Reading a nanobody interface on an AbiEi family antitoxin

The target is a type IV toxin-antitoxin system AbiEi family antitoxin domain-containing protein from Saprospirales, possibly just one domain of it. The site is a mostly helical patch near the C-terminus, mixing hydrophobic and charged side chains.

Target sequence: MKNLSNIAQLFERNSGIIGVKTLLENGVPYYHIKGLLADGVIVRLRRGVYKWAAKETDEMAEVARIVPKGVFCLLSAAFYFRLTTTVPGRHHLAIPDDRKVVLPDYPPIQLYFWNETPYSLGVATAELTGGSIKIYDLEKTVCDIIRHRNKIGFEVLKEILKNYLDRKDRNLNRLHFYAKQLNIFNKVDEFLNILL

Starting nanobody: QVKLEESGGGLVQAGGSLRLSCAASERTENYLAWAWFRQAPGAEREFVAVIGSFSGRTYYADSVKGRFTISRDNAKVTVYLQMNNLKREDTAVYFCAVSYGASNARSPNGKYYWGQGTQVTVSS

Here is the predicted structure of the unmutated complex.
């Protein structure tokens, strides 16, 4: 049986967010978790995932724990890279098409069920307060935005493309490679030529 | 920052041909486009031709269409301008440029790094 100080250290070693399995394996049984919830020491992010209430964490890191196979995509990734000033109204994450996910009421999350190539191509990791996230890299984000252009709106798409092309860290060879792998080379070329 | 060196300019009679070359000091795969501009005395710099980096698509000013051809040799980091059937109005300093950011690429006010230029003079 662990005292409150030991439990606080357990959360700290896990960046403030722990799944129920880890809590059980470390001697924190269900009745103890229930008490910690009732006392407001921890909060439930979703069924089976808990956060130390006093710990400041980035909401994206919390969402990454809610959706463990999720990769941040589309407007969420575009906003993260500062390609747009449009704040997404929901967190956008891609998951494999055979995954079931129980989502909480808050924060708002939009899931996209992608096949293997769109899902696995261009995955990167970012370190945030509260843990690491999976996010598509800069060039994959541009490709995915173009793939979903009909839902993004032309003015936001144009903003994203312009800001991408103005970046010093852009990699047009990587963009070319992703466009080929996703079978969208001609569409990417068409949008780039609008800016020429 | 890339450095661009133009060559191949000179004096030519109307109806003749010249081939301009532009060599880059480094590989230019990550620049958006290569372009040629020209500037006659007392005039503003004007667009001549551009080749995009992504697909190699080309565009030309109306005044040179059918007479000038832009091309690129990726292995040598060189862009060319083949100028055929030259006219007196083609007389200008020709500038090579690479585009480093999104802009109106057919405007001299675009986001370009510039060469120092090479003189082309077309005599009557």
């Amino acid at each position: 049986m662990k005292n409150l100080s030991n439990i606080a250290q357990l959360f700290e070693r896990n960046s403030g967010i722990i799944g129920v399995k880890t809590l059980l394996e470390n001697g924190v049984p269900y009745y103890h978790i229930k008490g910690l919830l009732a006392d407001g020491v921890i909060v439930r992010l979703r069924r089976g995932v808990y956060k130390w209430a006093a710990k400041e964490t980035d909401e994206m890191a919390e969402v990454a724990r809610i959706v463990p196979k999720g990769v941040f995509c589309l407007l969420s990734a575009a906003f993260y890279f500062r390609l747009t000033t449009t704040v997404p109204g929901r967190h956008h994450l891609a998951i494999p098409d055979d995954r079931k996910v129980v989502l909480p009421d808050y924060p708002p999350i939009q899931l996209y069920f992608w096949n293997e190539t769109p899902y696995s191509l261009g995955v990167a990791t970012a370190e945030l307060t509260g843990g690491s996230i999976k996010i598509y890299d800069l060039e994959k984000t541009v490709c995915d935005i173009i793939r979903h252009r009909n839902k993004i709106g032309f003015e936001v798409l144009k903003e994203i493309l312009k800001n991408y092309l103005d970046r010093k860290d852009r990699n047009l060879n990587r963009l070319h490679f992703y466009a080929k792998q996703l079978n969208i080379f001609n569409k990417v070329d068409e949008f780039l030529n609008i800016l020429l | 920052q890339v450095k661009l060196e133009e060559s191949g300019g000179g004096l030519v009679q109307a109806g003749g041909s010249l081939r301009l070359s532009c060599a880059a000091s480094e590989r230019t795969e990550n620049y958006l486009a290569w372009a040629w501009f020209r500037q006659a005395p007392g005039a503003e710099r004007e667009f001549v031709a551009v080749i995009g980096s992504f697909s190699g698509r080309t565009y030309y000013a109306d005044s040179v269409k059918g007479r000038f051809t832009i091309s690129r040799d990726n292995a040598k980091v060189t862009v060319y301008l083949q100028m055929n059937n030259l006219k007196r109005e083609d007389t200008a300093v020709y500038f090579c440029a690479v585009s480093y950011g999104a802009s109106n690429a057919r405007s001299p006010n675009g986001k370009y790094y510039w060469g120092q230029g090479t003189q082309v003079t077309v005599s009557s």

Every structure and outcome here is a computer prediction, with nothing measured at the bench. Numbering is sequential along each chain, so residues above 160 are the target's and all lower ones named here are the binder's. Each mutant is built on the running best and compared with it, beginning with the starting nanobody.

1. Q: Binder Arg57, in CDR2, forms a salt bridge with target Asp189 and rests against Asn193. How does p.Arg57Gly change affinity? A: It probably lowers it. Glycine makes no lasting contact, and the missing charge pair is the likely cost.

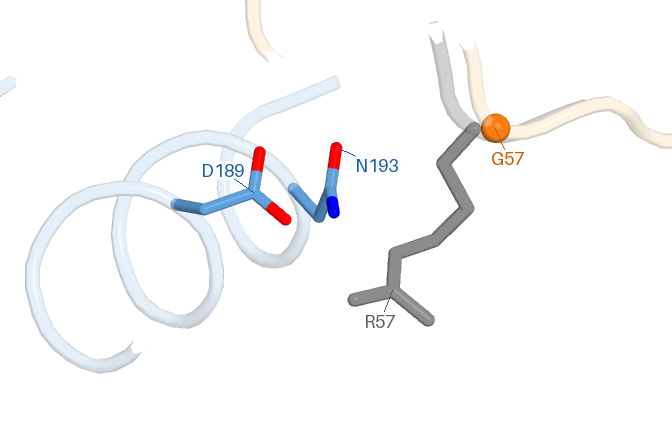
The p.Arg57Gly swap near Asp189 and Asn193, with the old side chain gray, the new orange and target residues blue, as in every close-up. Dashes in these pictures mark polar contacts in a single prediction; the text follows the consensus of the predictions, so the two can differ.

2. Q: Glu29 in CDR1 grazes target Leu172 and Asn173, while Tyr100 in CDR3 hydrogen-bonds through its backbone to Arg170. Would p.Glu29Tyr with p.Tyr100Glu be an upgrade? A: No, a large predicted downgrade. Tyr29 leans on Asn173 and Glu100 keeps the backbone bond, but binder Lys111 loses its salt bridge to Asp166. The new acid may disturb that pair, though neither swap is tried alone.

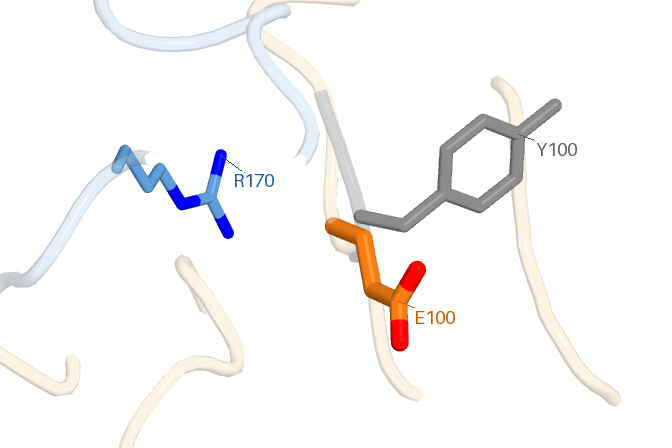
The p.Tyr100Glu swap beside target Arg170.

3. Q: Phe54 in CDR2 nestles among target Leu175, His176, Phe185, Val188, Asp189 and Leu192. Does p.Phe54Met compromise binding? A: Yes, the prediction is weaker. Methionine misses both leucines, and binder Leu32 slips off Arg170 and Leu172. A flexible chain probably fills this hydrophobic pocket less well than a flat ring.

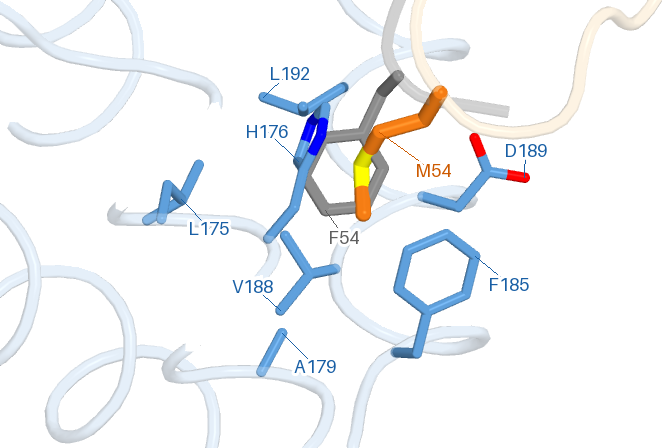
The p.Phe54Met swap among target Leu175, His176, Phe185 and Leu192.

4. Q: With Glu29 at the fringe and Phe54 in the pocket, what do p.Glu29Ile and p.Phe54Trp do to affinity? A: They probably lower it sharply. No reliable bound arrangement emerges. Tryptophan may be too bulky, but the isoleucine could share the blame.

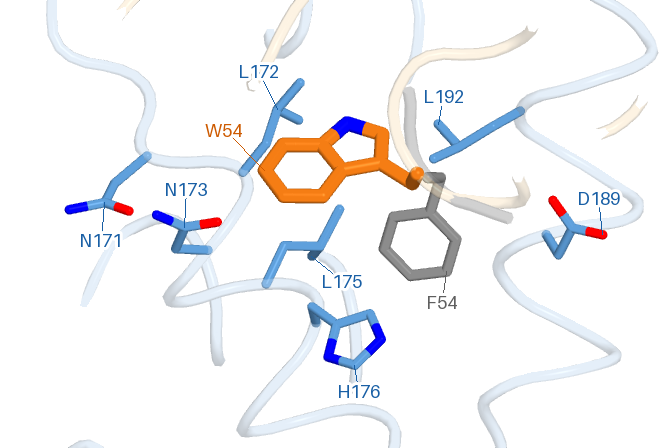
The p.Phe54Trp swap laid onto the earlier design's pose, near target Leu175, His176 and Leu192.

5. Q: Glu29 skims Leu172 and Asn173, and Ala105 in CDR3 touches target Leu196. Suppose we swap in p.Glu29Asp and p.Ala105Tyr: an upgrade? A: Yes, a predicted upgrade, and both swaps enter the running best. Each position keeps the same partners, so the contacts leave the gain unexplained.

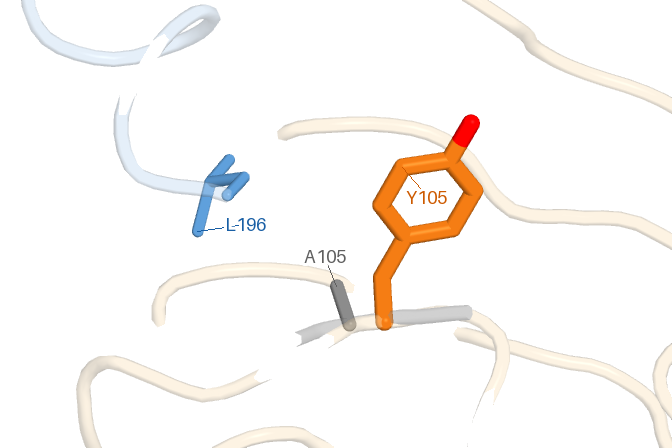
The p.Ala105Tyr swap beside target Leu196.

6. Q: Gly52 in CDR2 has no regular partner on the target. Can you tell whether p.Gly52Leu compromises binding? A: It doesn't; predicted binding strengthens, and the swap is kept. Leucine only brushes Asn193 and Leu196. Binder Asp29 gains a hydrogen bond to Asn173, while Ser55 leaves Phe185 and Arg57 leaves Asn193. The benefit may be indirect, through a reseated loop.

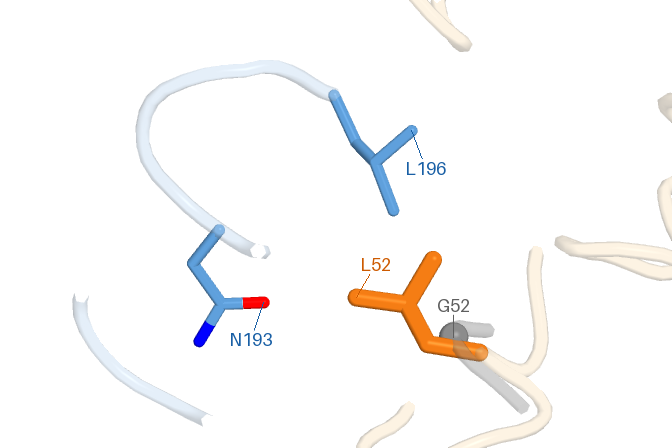
The p.Gly52Leu swap near target Asn193 and Leu196.

7. Q: Ser55 in CDR2 hydrogen-bonds to target Asp189. How does p.Ser55Arg affect affinity? A: It probably leaves it about unchanged, so serine stays. Arginine adds a salt bridge to Asp189, a hydrogen bond to Asn186 and packing against Phe185 and Asp189. The cost of immobilizing and desolvating a long side chain may cancel these gains.

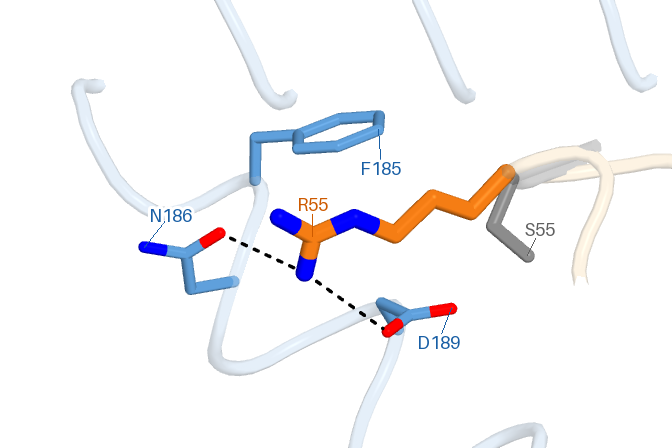
The p.Ser55Arg swap with target Phe185, Asn186 and Asp189.

8. Q: Tyr31 in CDR1 lightly meets target Arg170 and Leu172, and Phe54 fills its pocket. Would p.Tyr31Lys plus p.Phe54Val be a step up? A: No, a steep step down in predicted binding. The complex cannot be placed with confidence. Valine may underfill the pocket and lysine may repel Arg170, but this mutant cannot separate the two.

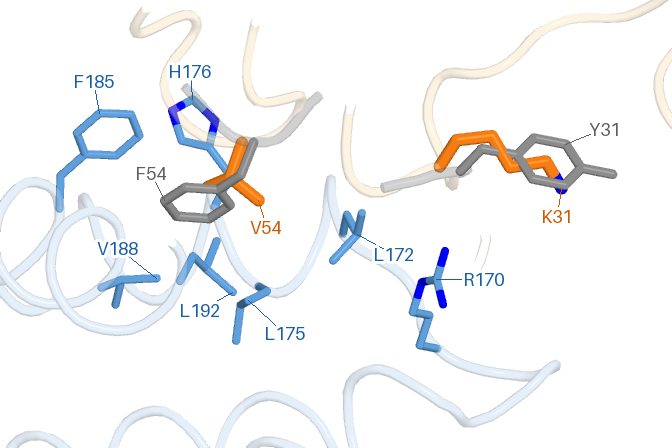
The p.Phe54Val and p.Tyr31Lys swaps, with target Arg170, Leu172, His176 and Phe185.

9. Q: Tyr59, by CDR2, just reaches target Asn193, and Tyr105 lies against Leu196. Do p.Tyr59Arg and p.Tyr105Leu compromise binding? A: No, they are predicted to strengthen it, and both join the running best. Arg59 hydrogen-bonds to the Asn193 side chain and the backbones of Asn193 and Leu196, while Leu105 stays on Leu196. Binder Ser55 and Arg57 also regain packing. Arginine plausibly suits the exposed backbone oxygens at a helix end, though the credit cannot be divided.

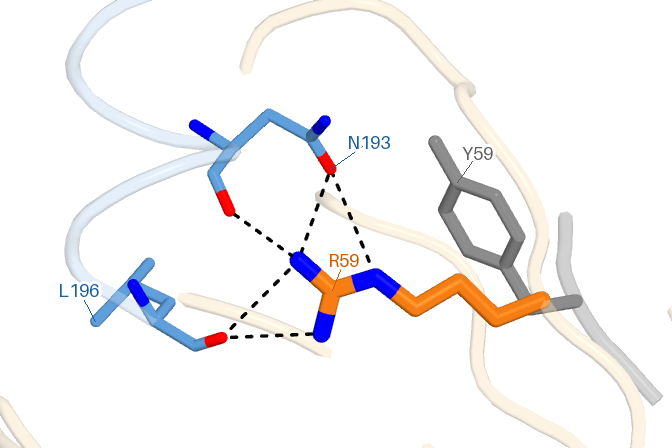
The p.Tyr59Arg swap with target Asn193 and Leu196.

10. Q: Ser55 touches Phe185 and bonds to Asp189, while Arg59 holds Asn193 and Leu196. How does affinity respond to p.Ser55Asp with p.Arg59Ser? A: It probably falls a long way. Asp55 puts its negative charge beside Asp189, Ser59 loses hold of the target, and binder Leu32 leaves Leu196. Repulsion and lost hydrogen bonds likely both contribute.

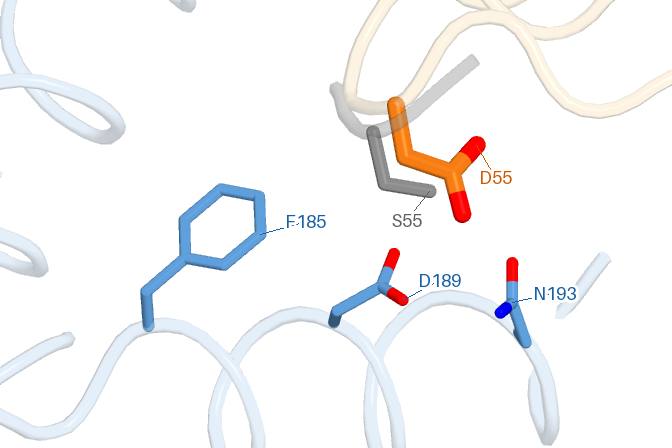
The p.Ser55Asp swap near target Phe185, Asp189 and Asn193.

11. Q: Asn30 in CDR1 rests on target Arg170 and bonds to the backbones of Arg170 and Leu172; Arg59 bonds to Asn193 and Leu196. Is p.Asn30Leu with p.Arg59Leu an upgrade? A: No, a predicted downgrade. Leu30 keeps only its own backbone bond to Arg170, Leu59 finds no stable partner, and Leu32 again leaves Leu196. Leucine side chains cannot hydrogen-bond, which probably matters at one or both positions.

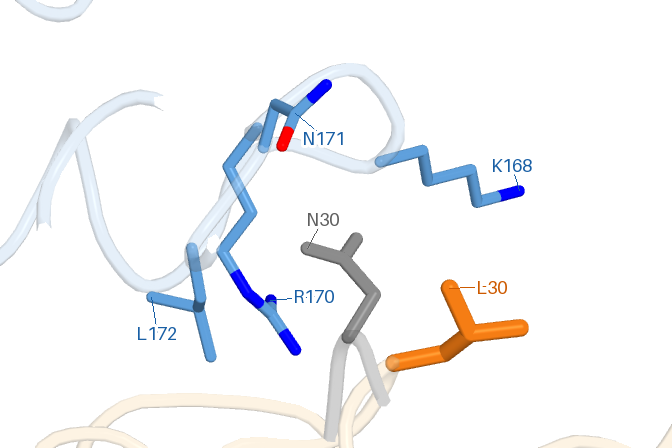
The p.Asn30Leu swap near target Arg170, Asn171 and Leu172.

12. Q: Phe54 occupies the pocket and Leu105 sits on target Leu196. Is binding compromised by p.Phe54Ile and p.Leu105Phe? A: Yes, badly, in the prediction. Ile54 reaches only His176 and Phe185. Phe105 keeps Leu196 and adds a backbone bond to it, but Arg59 loses its own bond there. The underfilled pocket is a likely cause, though not isolated.

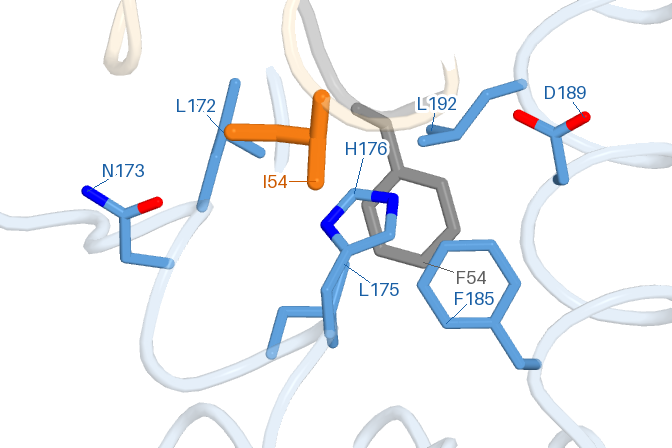
The p.Phe54Ile swap near target Leu175, His176, Phe185 and Leu192.

13. Q: Tyr31 grazes Arg170 and Leu172, and Ser55 touches Phe185 and bonds to Asp189. Which way do p.Tyr31Asn and p.Ser55Tyr move affinity? A: Probably far down. Asn31 grazes the same residues, and Tyr55 still packs but drops the hydrogen bond. That may hurt, or Tyr31 may have been supporting its loop; the contacts hardly account for so large a fall.

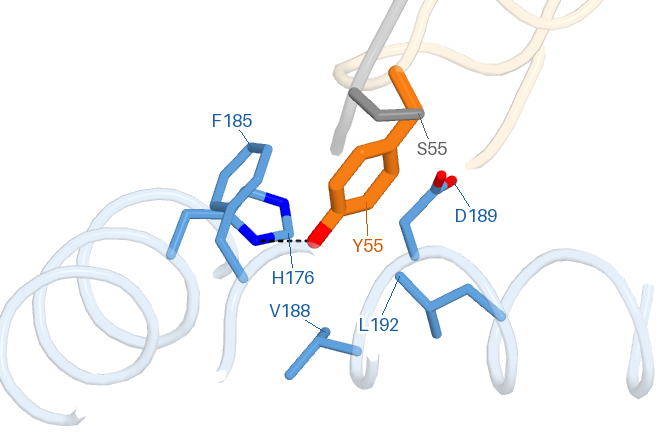
The p.Ser55Tyr swap near target Phe185, Val188 and Asp189.

14. Q: Leu32 in CDR1 lies against target Leu165, Arg170, Leu172 and Leu196, and Phe54 is in its pocket. Suppose we try p.Leu32Asp and p.Phe54Val: is that an upgrade? A: No, a severe predicted downgrade, with no trustworthy bound structure. Burying a charge among leucines is probably costly, and the pocket loses its ring too.

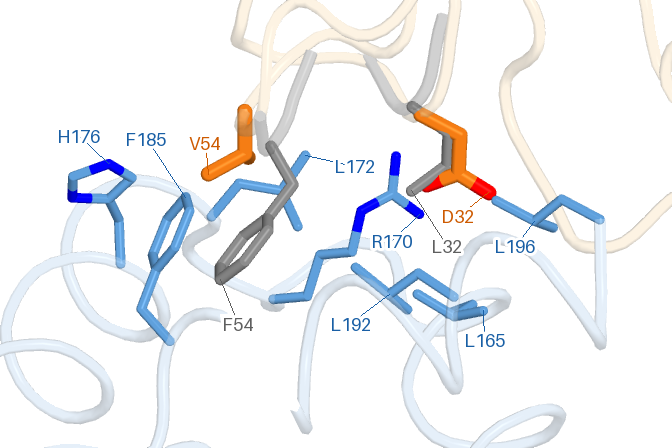
The p.Phe54Val and p.Leu32Asp swaps laid onto the earlier design's pose, with target Leu165, Leu172, Phe185 and Leu192.

15. Q: Phe54 spans the pocket from Leu175 to Leu192. Does p.Phe54Val alone compromise binding? A: Yes, predicted binding weakens. Valine, presumably too short, touches only His176 and Phe185, and binder Asp29 loses its bond to Asn173. The drop is smaller than in mutant 14, suggesting that Asp32 does harm of its own.

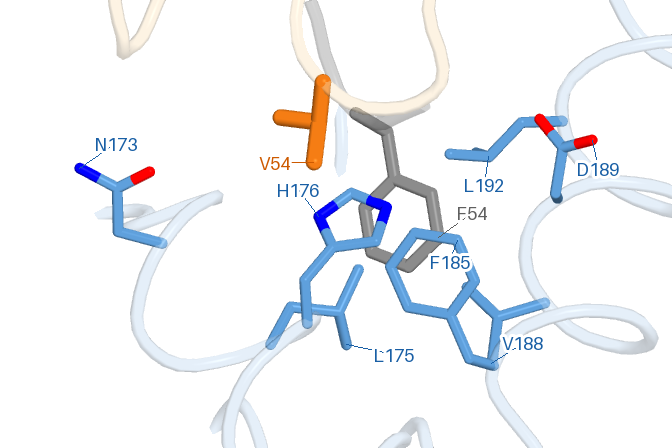
The p.Phe54Val swap near target Leu175, His176, Phe185 and Leu192.

16. Q: Ser103 in CDR3 scarcely meets target Leu196. How does p.Ser103Ala change affinity? A: Probably very little, and the running best stands. Alanine is just as peripheral, so the hydroxyl seems dispensable.

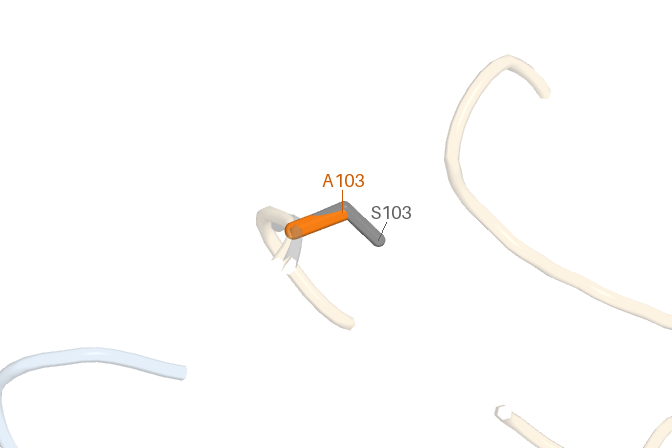
The p.Ser103Ala swap, with no target residue near enough to draw.

17. Q: Phe54 fills the pocket, and neighboring Ser55 bonds to Asp189. Would p.Phe54Met with p.Ser55Asp be an upgrade? A: No, a major predicted downgrade. Met54 touches only His176 and Leu192. Asp55 bonds to Asn193 but sits close to Asp189, and binder Arg57 loses its salt bridge. Charge repulsion probably compounds the poorer packing.

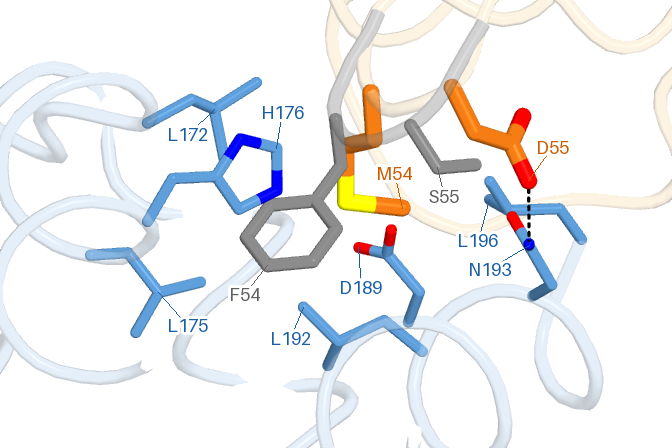
The p.Phe54Met and p.Ser55Asp swaps near target His176, Asp189, Leu192 and Asn193.

The best design overall is mutant 9, carrying p.Glu29Asp, p.Gly52Leu, p.Tyr59Arg and p.Ala105Leu. It has a confidently modelled interface and is predicted to bind far better than the start.

Final sequence: QVKLEESGGGLVQAGGSLRLSCAASERTDNYLAWAWFRQAPGAEREFVAVILSFSGRTRYADSVKGRFTISRDNAKVTVYLQMNNLKREDTAVYFCAVSYGASNLRSPNGKYYWGQGTQVTVSS

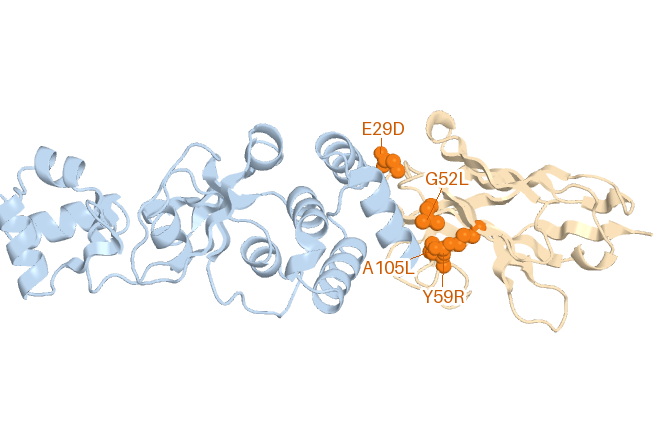
The whole final complex, target pale blue and binder pale orange, with side chains that differ from the start as orange spheres.

So what does this target want? The predictions favor two hydrophobic anchors: binder Phe54 in the pocket around target Leu175, Phe185 and Leu192, and Leu32 against Leu165, Leu172 and Leu196. They favor hydrogen-bonding or positive partners for target Asp189, namely Ser55 and Arg57, and an arginine at 59 to reach Asn193 and the Leu196 backbone. Leu52 helps with little direct contact, and Leu105 covers Leu196.

Along the other edge, the favored design keeps binder Asp29 on target Asn173, Asn30 and the Tyr100 backbone on Arg170, and the Ala102 backbone and Lys111 on Asp166. The predictions argue against replacing Phe54 or removing Arg57's side chain and, on evidence from paired swaps, against acids at 32, 55 or 100 and losing the hydrogen-bonding side chains at 30 and 59.